# An antibody Fv against the ribonuclease P protein

The target was the protein component of ribonuclease P from Eubacteriales, part of the enzyme that trims the 5′ leader from precursor tRNA.

Target sequence: MKRFPSMKSNEEFQHCYKKGKSYANAYFVMLIVENGLDYSRLGISCSKKVGNSVVRHGISRKLREIFRLHKEIKEGLDIVLVVRQKVAFASYSELEIAYLDLCSRHHILSNGEKF

The starting binder was an antibody Fv: VH: QVQLVQSGAEVKKPGASVKVSCKASGYTFTYSYINWMRQAPGQGLEWMGWIFAYSGRTTYADKFQGRVTFTLDTSISTAYMELSRLRSDDTAVYYCARDYLLTPTSLDYWGQGTLVTVSS VL: DVVMTQSPLSLPVTLGQPASISCRSSQSLDEPGLPPDLHWYLQKPGQSPQLLIYLVSNRFSGVPDRFSGSGSGTDFTLKISRVEAEDVGVYYCMQDVKGRPTFGQGTKLEIK

Predicted complex (target, then binder):
């Protein structure tokens, strides 16, 4: 059983920042590059300015769950979410709306679904 | 075309309350925060707080905590701001403006403003 | 709260000349991988404020390209390359960190 498919190294994040296509909304900048794997990975960049470790861990847990549950996302992608500070008090539904908006704009929903 | 339309001017006496409406059109109302600002005559802009139209969750600026209440009627895409225990220094133009979840902008569309005059 | 300080507070400009408005925040607005949450508004006489520039340097829809924004850290600038009569009004910078907006005091631009 695989553990959560997360990006781990600073080098992987920096590659995505440099080469990734990006779109933004109120909560995130989403950057995407192809990774050459048969599955997609999620990286979360959440600065200490967003909140303390409890707040940041809570945001990361919600985002990982959103990523895990939305299986309509194309595979083979490294996806980085750069979290804007407004997220600190966001509900799960707010995060989900904002995430799916950017997935739609990136055209990474498997069947071309629009949010 | 995004539009926020506010209720008309009000004249109130000290100690009364005022309720200002802000009706939204041209976008998905529930995906927005409605922010309230005020501007006293000849003065700058002062943020009072916001309400999230999806859930009704609110945040109030410290100065207004305990005197201001934000409410919604989502069936008519309308937000309300009620300010109680009015004093003469509450005389101002009150504005609503939106933050929208699906854009990177901030306070991108504003209502026309509502003048509230508090005088004895 | 983040305090926003504008200078100058009054800006008389000759028609056709450039104008520059400074905005300073009480703490850095820099964030890794993000533009600062710093925005500019114009309130024309008798009107509500309107968004000009969002996230430091992005012009909002319909804003002429003579308006530009720049800056980082605590120091931000709005520039108008050639002032026109319709540019008269009060300019505000605003930060929206953690969803708690604060505005600068405003800069009144007028034609001298």
């Amino acid at each position: 059983m695989k553990r959560f498919p997360s990006m781990k190294s600073n080098e992987e994040f920096q590659h995505c920042y440099k080469k990734g296509k990006s779109y933004a909304n109120a909560y995130f900048v989403m950057l995407i590059v192809e990774n050459g794997l048969d599955y997609s990975r999620l990286g979360i960049s959440c600065s200490k300015k967003v909140g303390n470790s409890v707040v940041r861990h809570g945001i990361s847990r919600k985002l990982r769950e959103i990523f895990r549950l939305h299986k309509e996302i194309k595979e083979g992608l490294d996806i980085v979410l750069v979290v804007r500070q407004k997220v600190a008090f966001a509900s799960y539904s707010e995060l989900e709306i904002a995430y799916l908006d950017l997935c739609s704009r990136h055209h990474i929903l498997s069947n071309g679904e629009k949010f | 075309q995004v539009q926020l339309v506010q209720s008309g001017a009000e004249v109130k006496k000290p100690g009364a309350s005022v309720k200002v409406s802000c009706k939204a059109s041209g976008y998905t109302f529930t995906y927005s925060y409605i922010n309230w600002m005020r501007q006293a005559p000849g003065q700058g802009l002062e943020w009072m707080g916001w309400i999230f139209a999806y859930s009704g969750r609110t945040t109030y600026a410290d100065k207004f905590q305990g005197r201001v209440t934000f409410t919604l009627d989502t069936s008519i895409s309308t937000a309300y701001m009620e300010l109680s225990r009015l004093r003469s220094d509450d005389t101002a133009v009150y504005y609503c403006a939106r933050d929208y979840l699906l854009t990177p902008t901030s306070l991108d569309y504003w209502g026309q403003g509502t003048l509230v005059t508090v005088s004895s | 709260d983040v305090v926003m300080t504008q200078s100058p507070l009054s800006l008389p400009v000759t028609l056709g000349q450039p104008a520059s408005i400074s905005c300073r925040s009480s703490q850095s607005l820099d964030e890794p991988g993000l533009p600062p949450d710093l925005h500019w508004y114009l309130q024309k006489p008798g009107q509500s404020p309107q968004l000009l520039i969002y996230l430091v340097s992005n012009r909002f829809s319909g804003v002429p390209d003579r308006f530009s924004g720049s800056g980082s850290g605590t120091d931000f600038t709005l520039k108008i390359s050639r002032v026109e009569a319709e540019d008269v009004g009060v300019y505000y910078c605003m930060q929206d960190v953690k969803g708690r907006p604060t505005f600068g005091q405003g800069t009144k631009l007028e034609i001298k």

The site on the target combined a loop (N25, A26, Y27), neighbouring strands (V29, V82), a helix face (E94, I97, D101) and a basic patch (K49, R84, K86) beside Q85 and F89. Antibody residues are marked VH or VL, and numbering is sequential along each chain, without an antibody numbering scheme. All structures and binding effects were computed rather than measured, and may be mistaken.

## The VH loops and the target helix

The first design carried VH L101→D. This CDR-H3 leucine lay against target Y27 and I97 and made a main-chain hydrogen bond with target A26. Against the starting design, the swap likely lost on binding by a wide margin. No reliable pose emerged, probably because burying a carboxylate against aromatic and aliphatic side chains is costly.

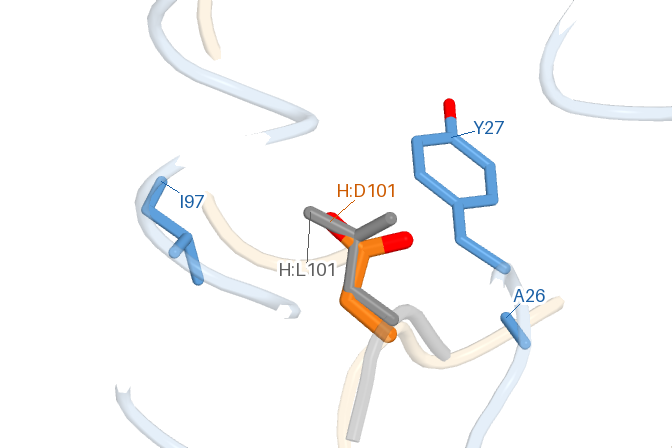
VH L101→D is overlaid on the earlier pose, with the old side chain gray, the new one orange and target A26, Y27 and I97 blue. In every panel, a dashed line is a polar contact in that particular model; a bond that most other predictions lack is treated as absent in the text.

The next design combined VH L101→D/T103→Q with VL S28→Q/D30→W. Like the leucine, VH T103 paired with the backbone of target A26, while both VL residues hydrogen-bonded to target K49 through their main chains. Introduced into the starting design, the set produced a large predicted loss in binding. The complex could not be modelled with confidence. The aspartate alone had done similar damage, so the other swaps could not be judged.

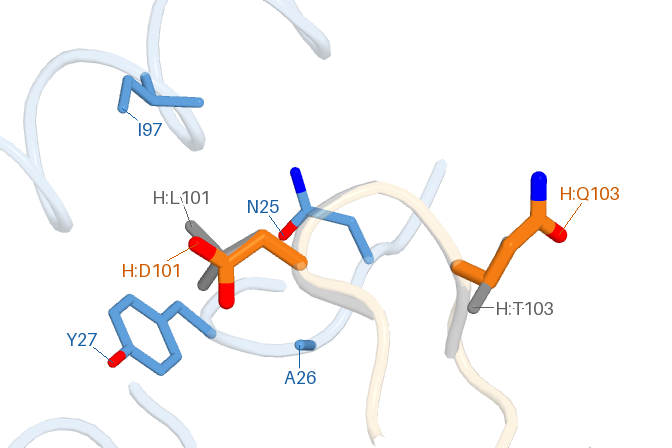
VH L101→D/T103→Q is overlaid on the earlier pose beside target N25, A26, Y27 and I97.

In CDR-H2, VH R57→Y replaced an arginine that formed a salt bridge with target E94 and a hydrogen bond to the backbone of target F89. The computed verdict was strongly detrimental, and the starting design stood. There was no dependable pose to inspect, but a flexible cation plausibly suited this acidic neighbourhood better than a rigid, neutral ring.

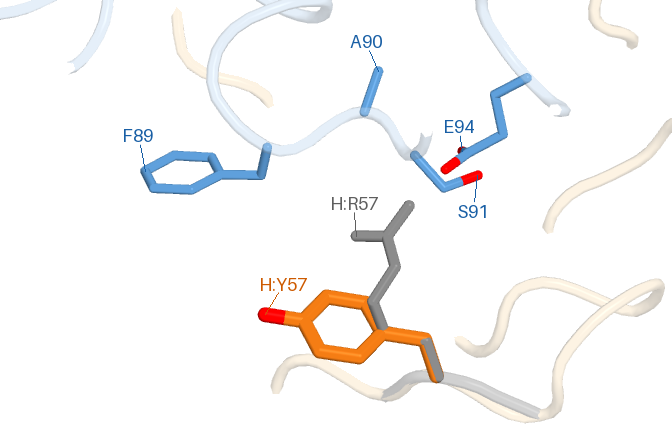
VH R57→Y is overlaid on the earlier pose near target F89, A90, S91 and E94.

## The VL loops and the basic patch

VL E31→W changed a CDR-L1 glutamate that rested on target Q85 and hydrogen-bonded to it. The variant showed essentially unchanged predicted binding and was not kept. The tryptophan spread across target S47, K49, V50 and Q85 and hydrogen-bonded to the backbone of target V83. The extra packing may only have compensated for removing an acid from a basic surface.

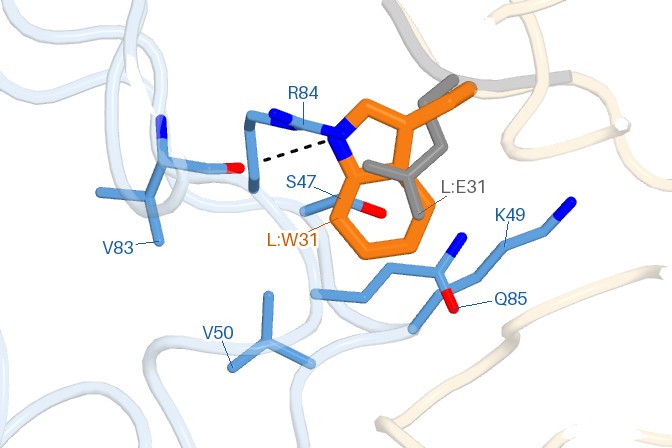
VL E31→W is shown among target S47, K49, V50, V83, R84 and Q85.

VL D37→K/L55→F altered neighbours of target R84: the aspartate formed a salt bridge with it, and the leucine only grazed it. Against the starting design, the pair likely lost heavily on binding. No trustworthy pose resulted. Charge repulsion between the new lysine and target R84 was the natural suspect, although neither swap was tested alone.

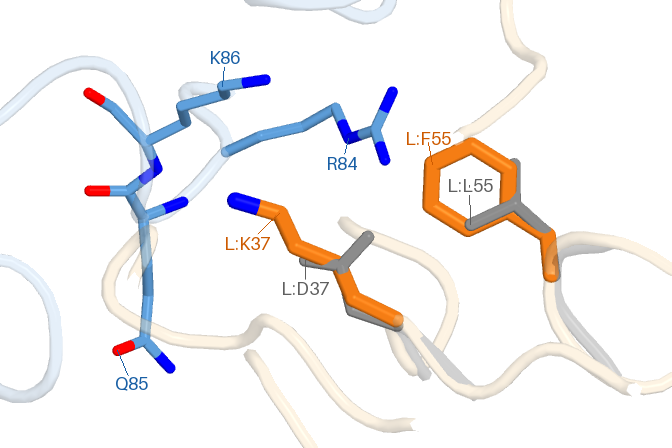
VL D37→K/L55→F is overlaid on the earlier pose beside target R84, Q85 and K86.

In CDR-L3, VL V97→L lengthened a side chain that leaned on target Q85. It produced a predicted gain in binding, giving a new best design so far. The leucine kept that contact and added a main-chain hydrogen bond with target K86. Nearby, VL E31 gained a salt bridge to target R84, while VL K98 lost its hydrogen bond to target K49. Since leucine's side chain cannot hydrogen-bond, it probably acted by reseating the loops slightly.

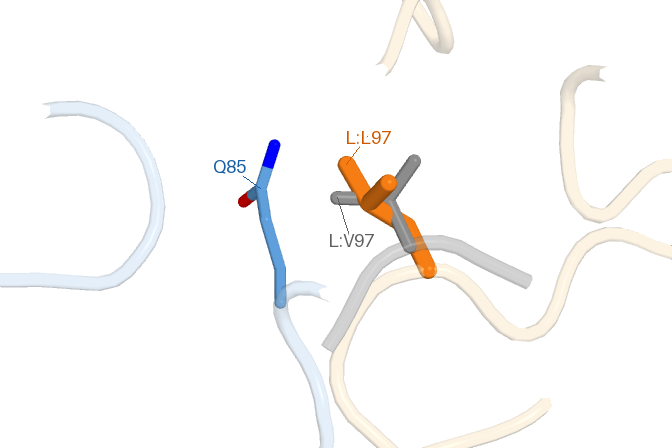
VL V97→L is shown against target Q85.

## CDR-H3 and the surface around target Y27

On that background came VH L101→W with VL E31→N/P35→Q/L97→N. VH L101 touched target A26, Y27, E94 and I97, while the VL residues together held target R84, Q85 and K86. The computed verdict was strongly detrimental. The tryptophan kept the leucine's partners, but the pose shifted. Both asparagines bonded to target K49 instead, and VL Q35 made no lasting contact. Releasing the target's R84–K86 stretch may have mattered, though the bulky indole could also have contributed.

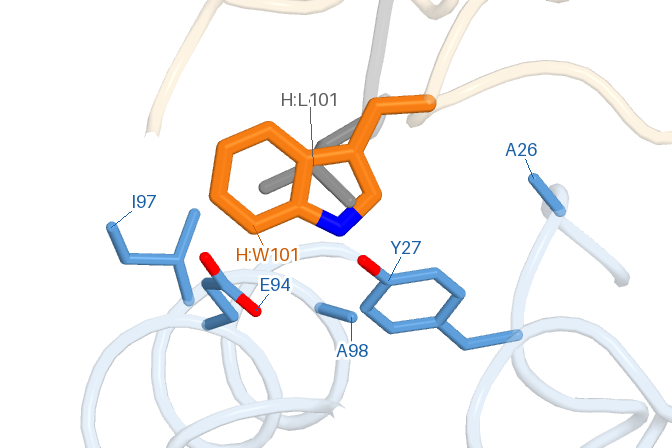
VH L101→W is shown with target A26, Y27, E94, I97 and A98.

VH Y54→S/L101→M was also built on the VL L97 design. The tyrosine had covered target S93 and I97, and the leucine lay against target Y27, E94 and I97. The variant showed better predicted binding, and both swaps were carried forward. The serine hydrogen-bonded to target E94, and the methionine retained the leucine's contacts. VH Y33 now packed against target K86, and VH W50 and VH R57 against target F89. An unbranched methionine may have let the surrounding loops settle, but this design alone could not divide the credit.

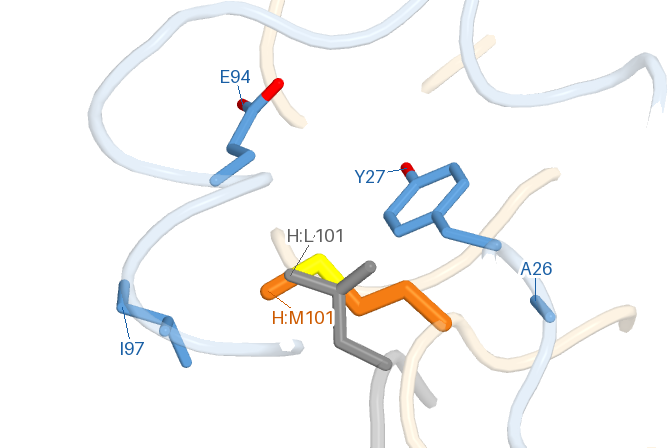
VH L101→M is shown with target A26, Y27, E94 and I97.

The next design joined VH M101→L/P104→A to VL L34→N/K98→Q. The methionine occupied the target's Y27 surface, and the proline touched target A24, N25 and R84. VL L34 covered target V29, V82 and R84, while VL K98 brushed target Q85. Against the best design so far, this set likely lost badly on binding. VH L101 lacked the backbone bond to target A26, the alanine scarcely reached the target, and the asparagine left both target valines. Losing nonpolar packing at several places was a plausible cause.

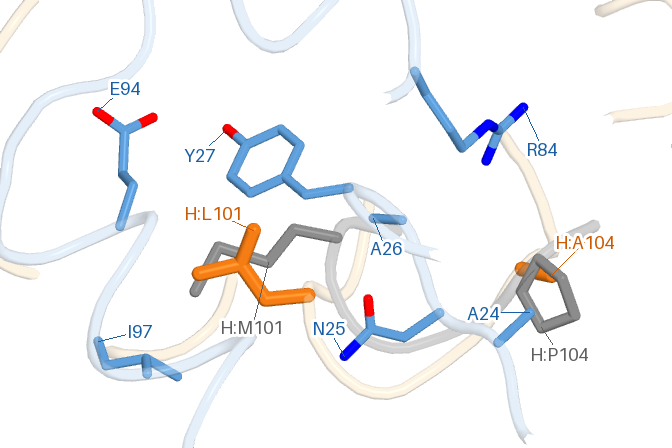
VH M101→L/P104→A is shown with target A24, N25, A26, Y27, R84, E94 and I97.

VH M101→L was then made alone, replacing the methionine that lay against target Y27, E94 and I97. In the best design so far, it produced a large predicted loss in binding. The leucine kept the backbone bond to target A26 but packed only against target Y27, and VH Y33 and VH D99 no longer packed against target K86. Methionine was therefore favored, at least alongside VH S54, perhaps because its flexible chain followed the surface better than branched leucine.

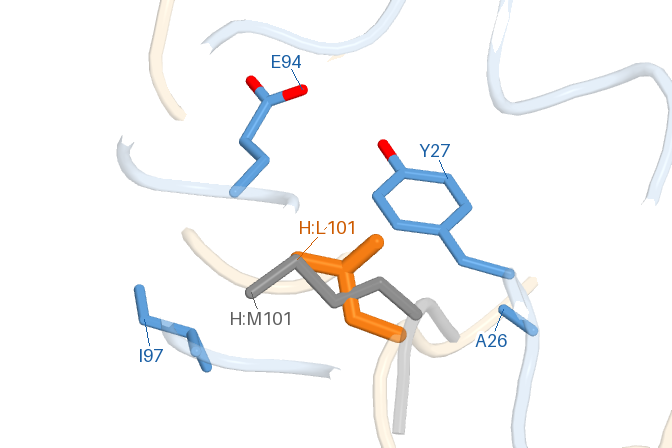
VH M101→L is shown beside target A26, Y27, E94 and I97.

VH F52→Y/S54→N/M101→L came with VL G33→Y. All the replaced VH residues contacted target E94, and the glycine just reached target V82. The computed verdict was strongly detrimental relative to the best design so far. VL Y33 hydrogen-bonded to target Q14 and lay on target Y17 and V82, while VH N54 found no stable partner. Removing the methionine could have accounted for the loss, although leucine kept the same partners here, so its contacts did not explain why.

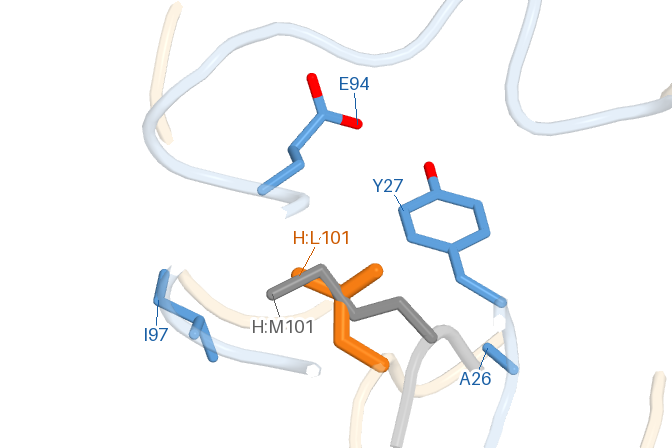
The VH M101→L swap in this combination is shown with target A26, Y27, E94 and I97.

## Around target A26, K86 and F89

VH T103→D changed a residue that held target A26 backbone to backbone. The variant showed about the same predicted binding as the best design so far and was set aside. The aspartate preserved that bond, which probably explained the tolerance, since the interaction did not involve the side chain.

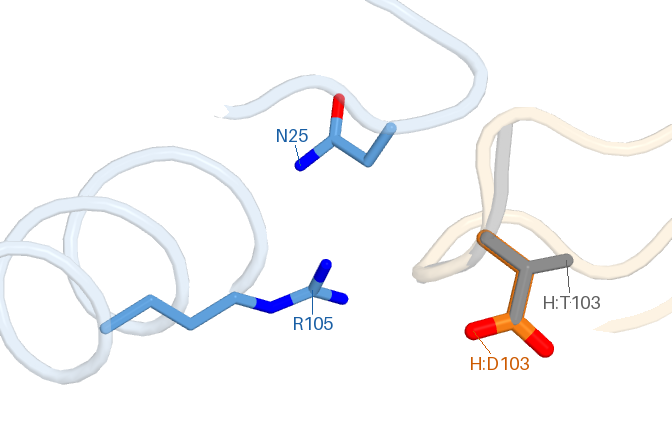
VH T103→D is shown near target N25 and R105.

Another design combined VH F52→L/R57→K/T103→D with VL D96→E. In that order, the old residues packed against target E94, rested on target F89, paired with target A26 and formed a salt bridge with target K86. Against the best design so far, the combination likely won on binding, and it was adopted whole. VH L52 made only glancing contact, while the other replacements kept their predecessors' interactions. Backbone hydrogen bonds appeared from VL S28 to target K49 and from VL K98 to target Q85. A small repositioning of VL may have helped, but no single swap could be credited.

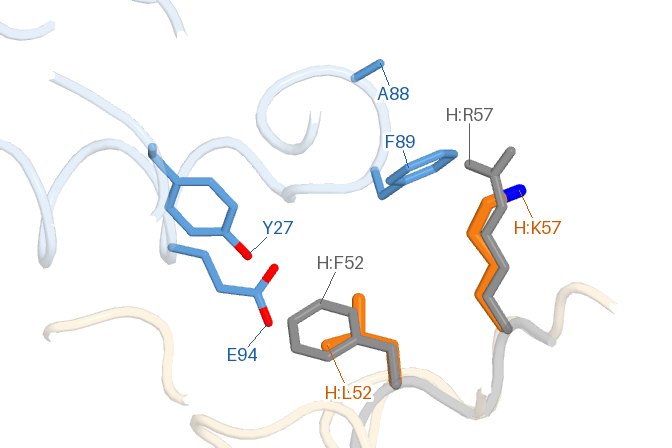
VH F52→L/R57→K is shown with target Y27, A88, F89 and E94.

Into that design went VH M101→L with VL G33→Y/E96→D/K98→Q. The methionine lay on target Y27, E94 and I97, and the glycine skimmed target V82. The glutamate paired with target K86, and the lysine's backbone bonded to target Q85. Together the swaps produced a predicted loss in binding and were dropped. VL Y33 again reached target Q14 and Y17, and VL D96 kept the salt bridge, but VL contacts with target K49 and Q85 thinned. That loosening and the missing methionine probably outweighed anything the tyrosine added.

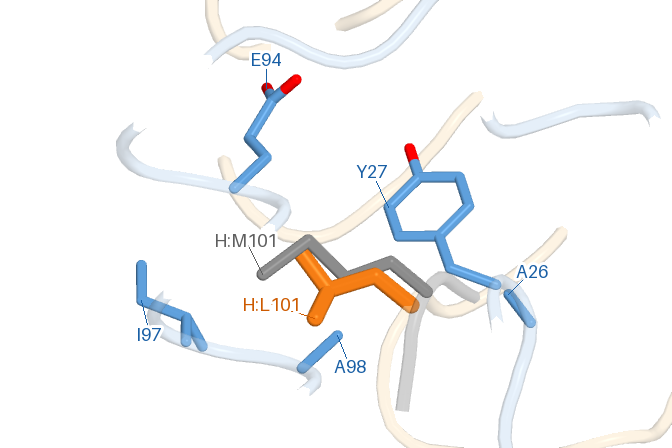
VH M101→L is shown among target A26, Y27, E94, I97 and A98.

## What the target wants from a binder

The best design overall carried VH F52→L/Y54→S/R57→K/L101→M/T103→D and VL D96→E/V97→L, and was predicted to bind far better than the start.

Its sequence: VH: QVQLVQSGAEVKKPGASVKVSCKASGYTFTYSYINWMRQAPGQGLEWMGWILASSGKTTYADKFQGRVTFTLDTSISTAYMELSRLRSDDTAVYYCARDYMLDPTSLDYWGQGTLVTVSS VL: DVVMTQSPLSLPVTLGQPASISCRSSQSLDEPGLPPDLHWYLQKPGQSPQLLIYLVSNRFSGVPDRFSGSGSGTDFTLKISRVEAEDVGVYYCMQELKGRPTFGQGTKLEIK

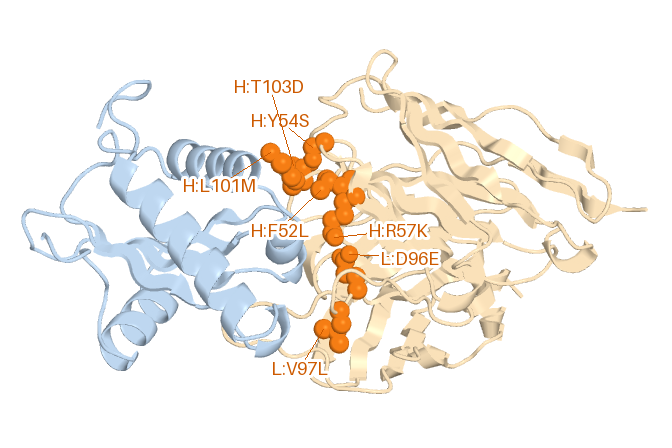
The whole complex is shown with the target pale blue, the Fv pale orange and side chains that differ from the start as orange spheres.

The predictions favored a CDR-H3 that paired its backbone with target A26 and laid a flexible, nonpolar side chain across target Y27 and I97. Methionine at VH 101 served best, whereas VH 103 accepted threonine or aspartate. At the basic patch, the favored designs kept acids at VL 37 for target R84, and at VH 99 and VL 96 for target K86. Leucine was preferred to valine at VL 97, and VL L34 and VH P104 supplied nonpolar packing. In CDR-H2, the best design offered target E94 a serine at VH 54 and kept a long cation at VH 57, beside target F89.

The predictions argued against aspartate at VH 101, a return to leucine there alongside VH S54, and tyrosine at VH 57. Lysine facing target R84 and asparagine at VL 34 also looked unfavorable, though only in combinations. Aromatics at VL 31 or VL 33 enlarged the footprint, but no design carrying them improved predicted binding.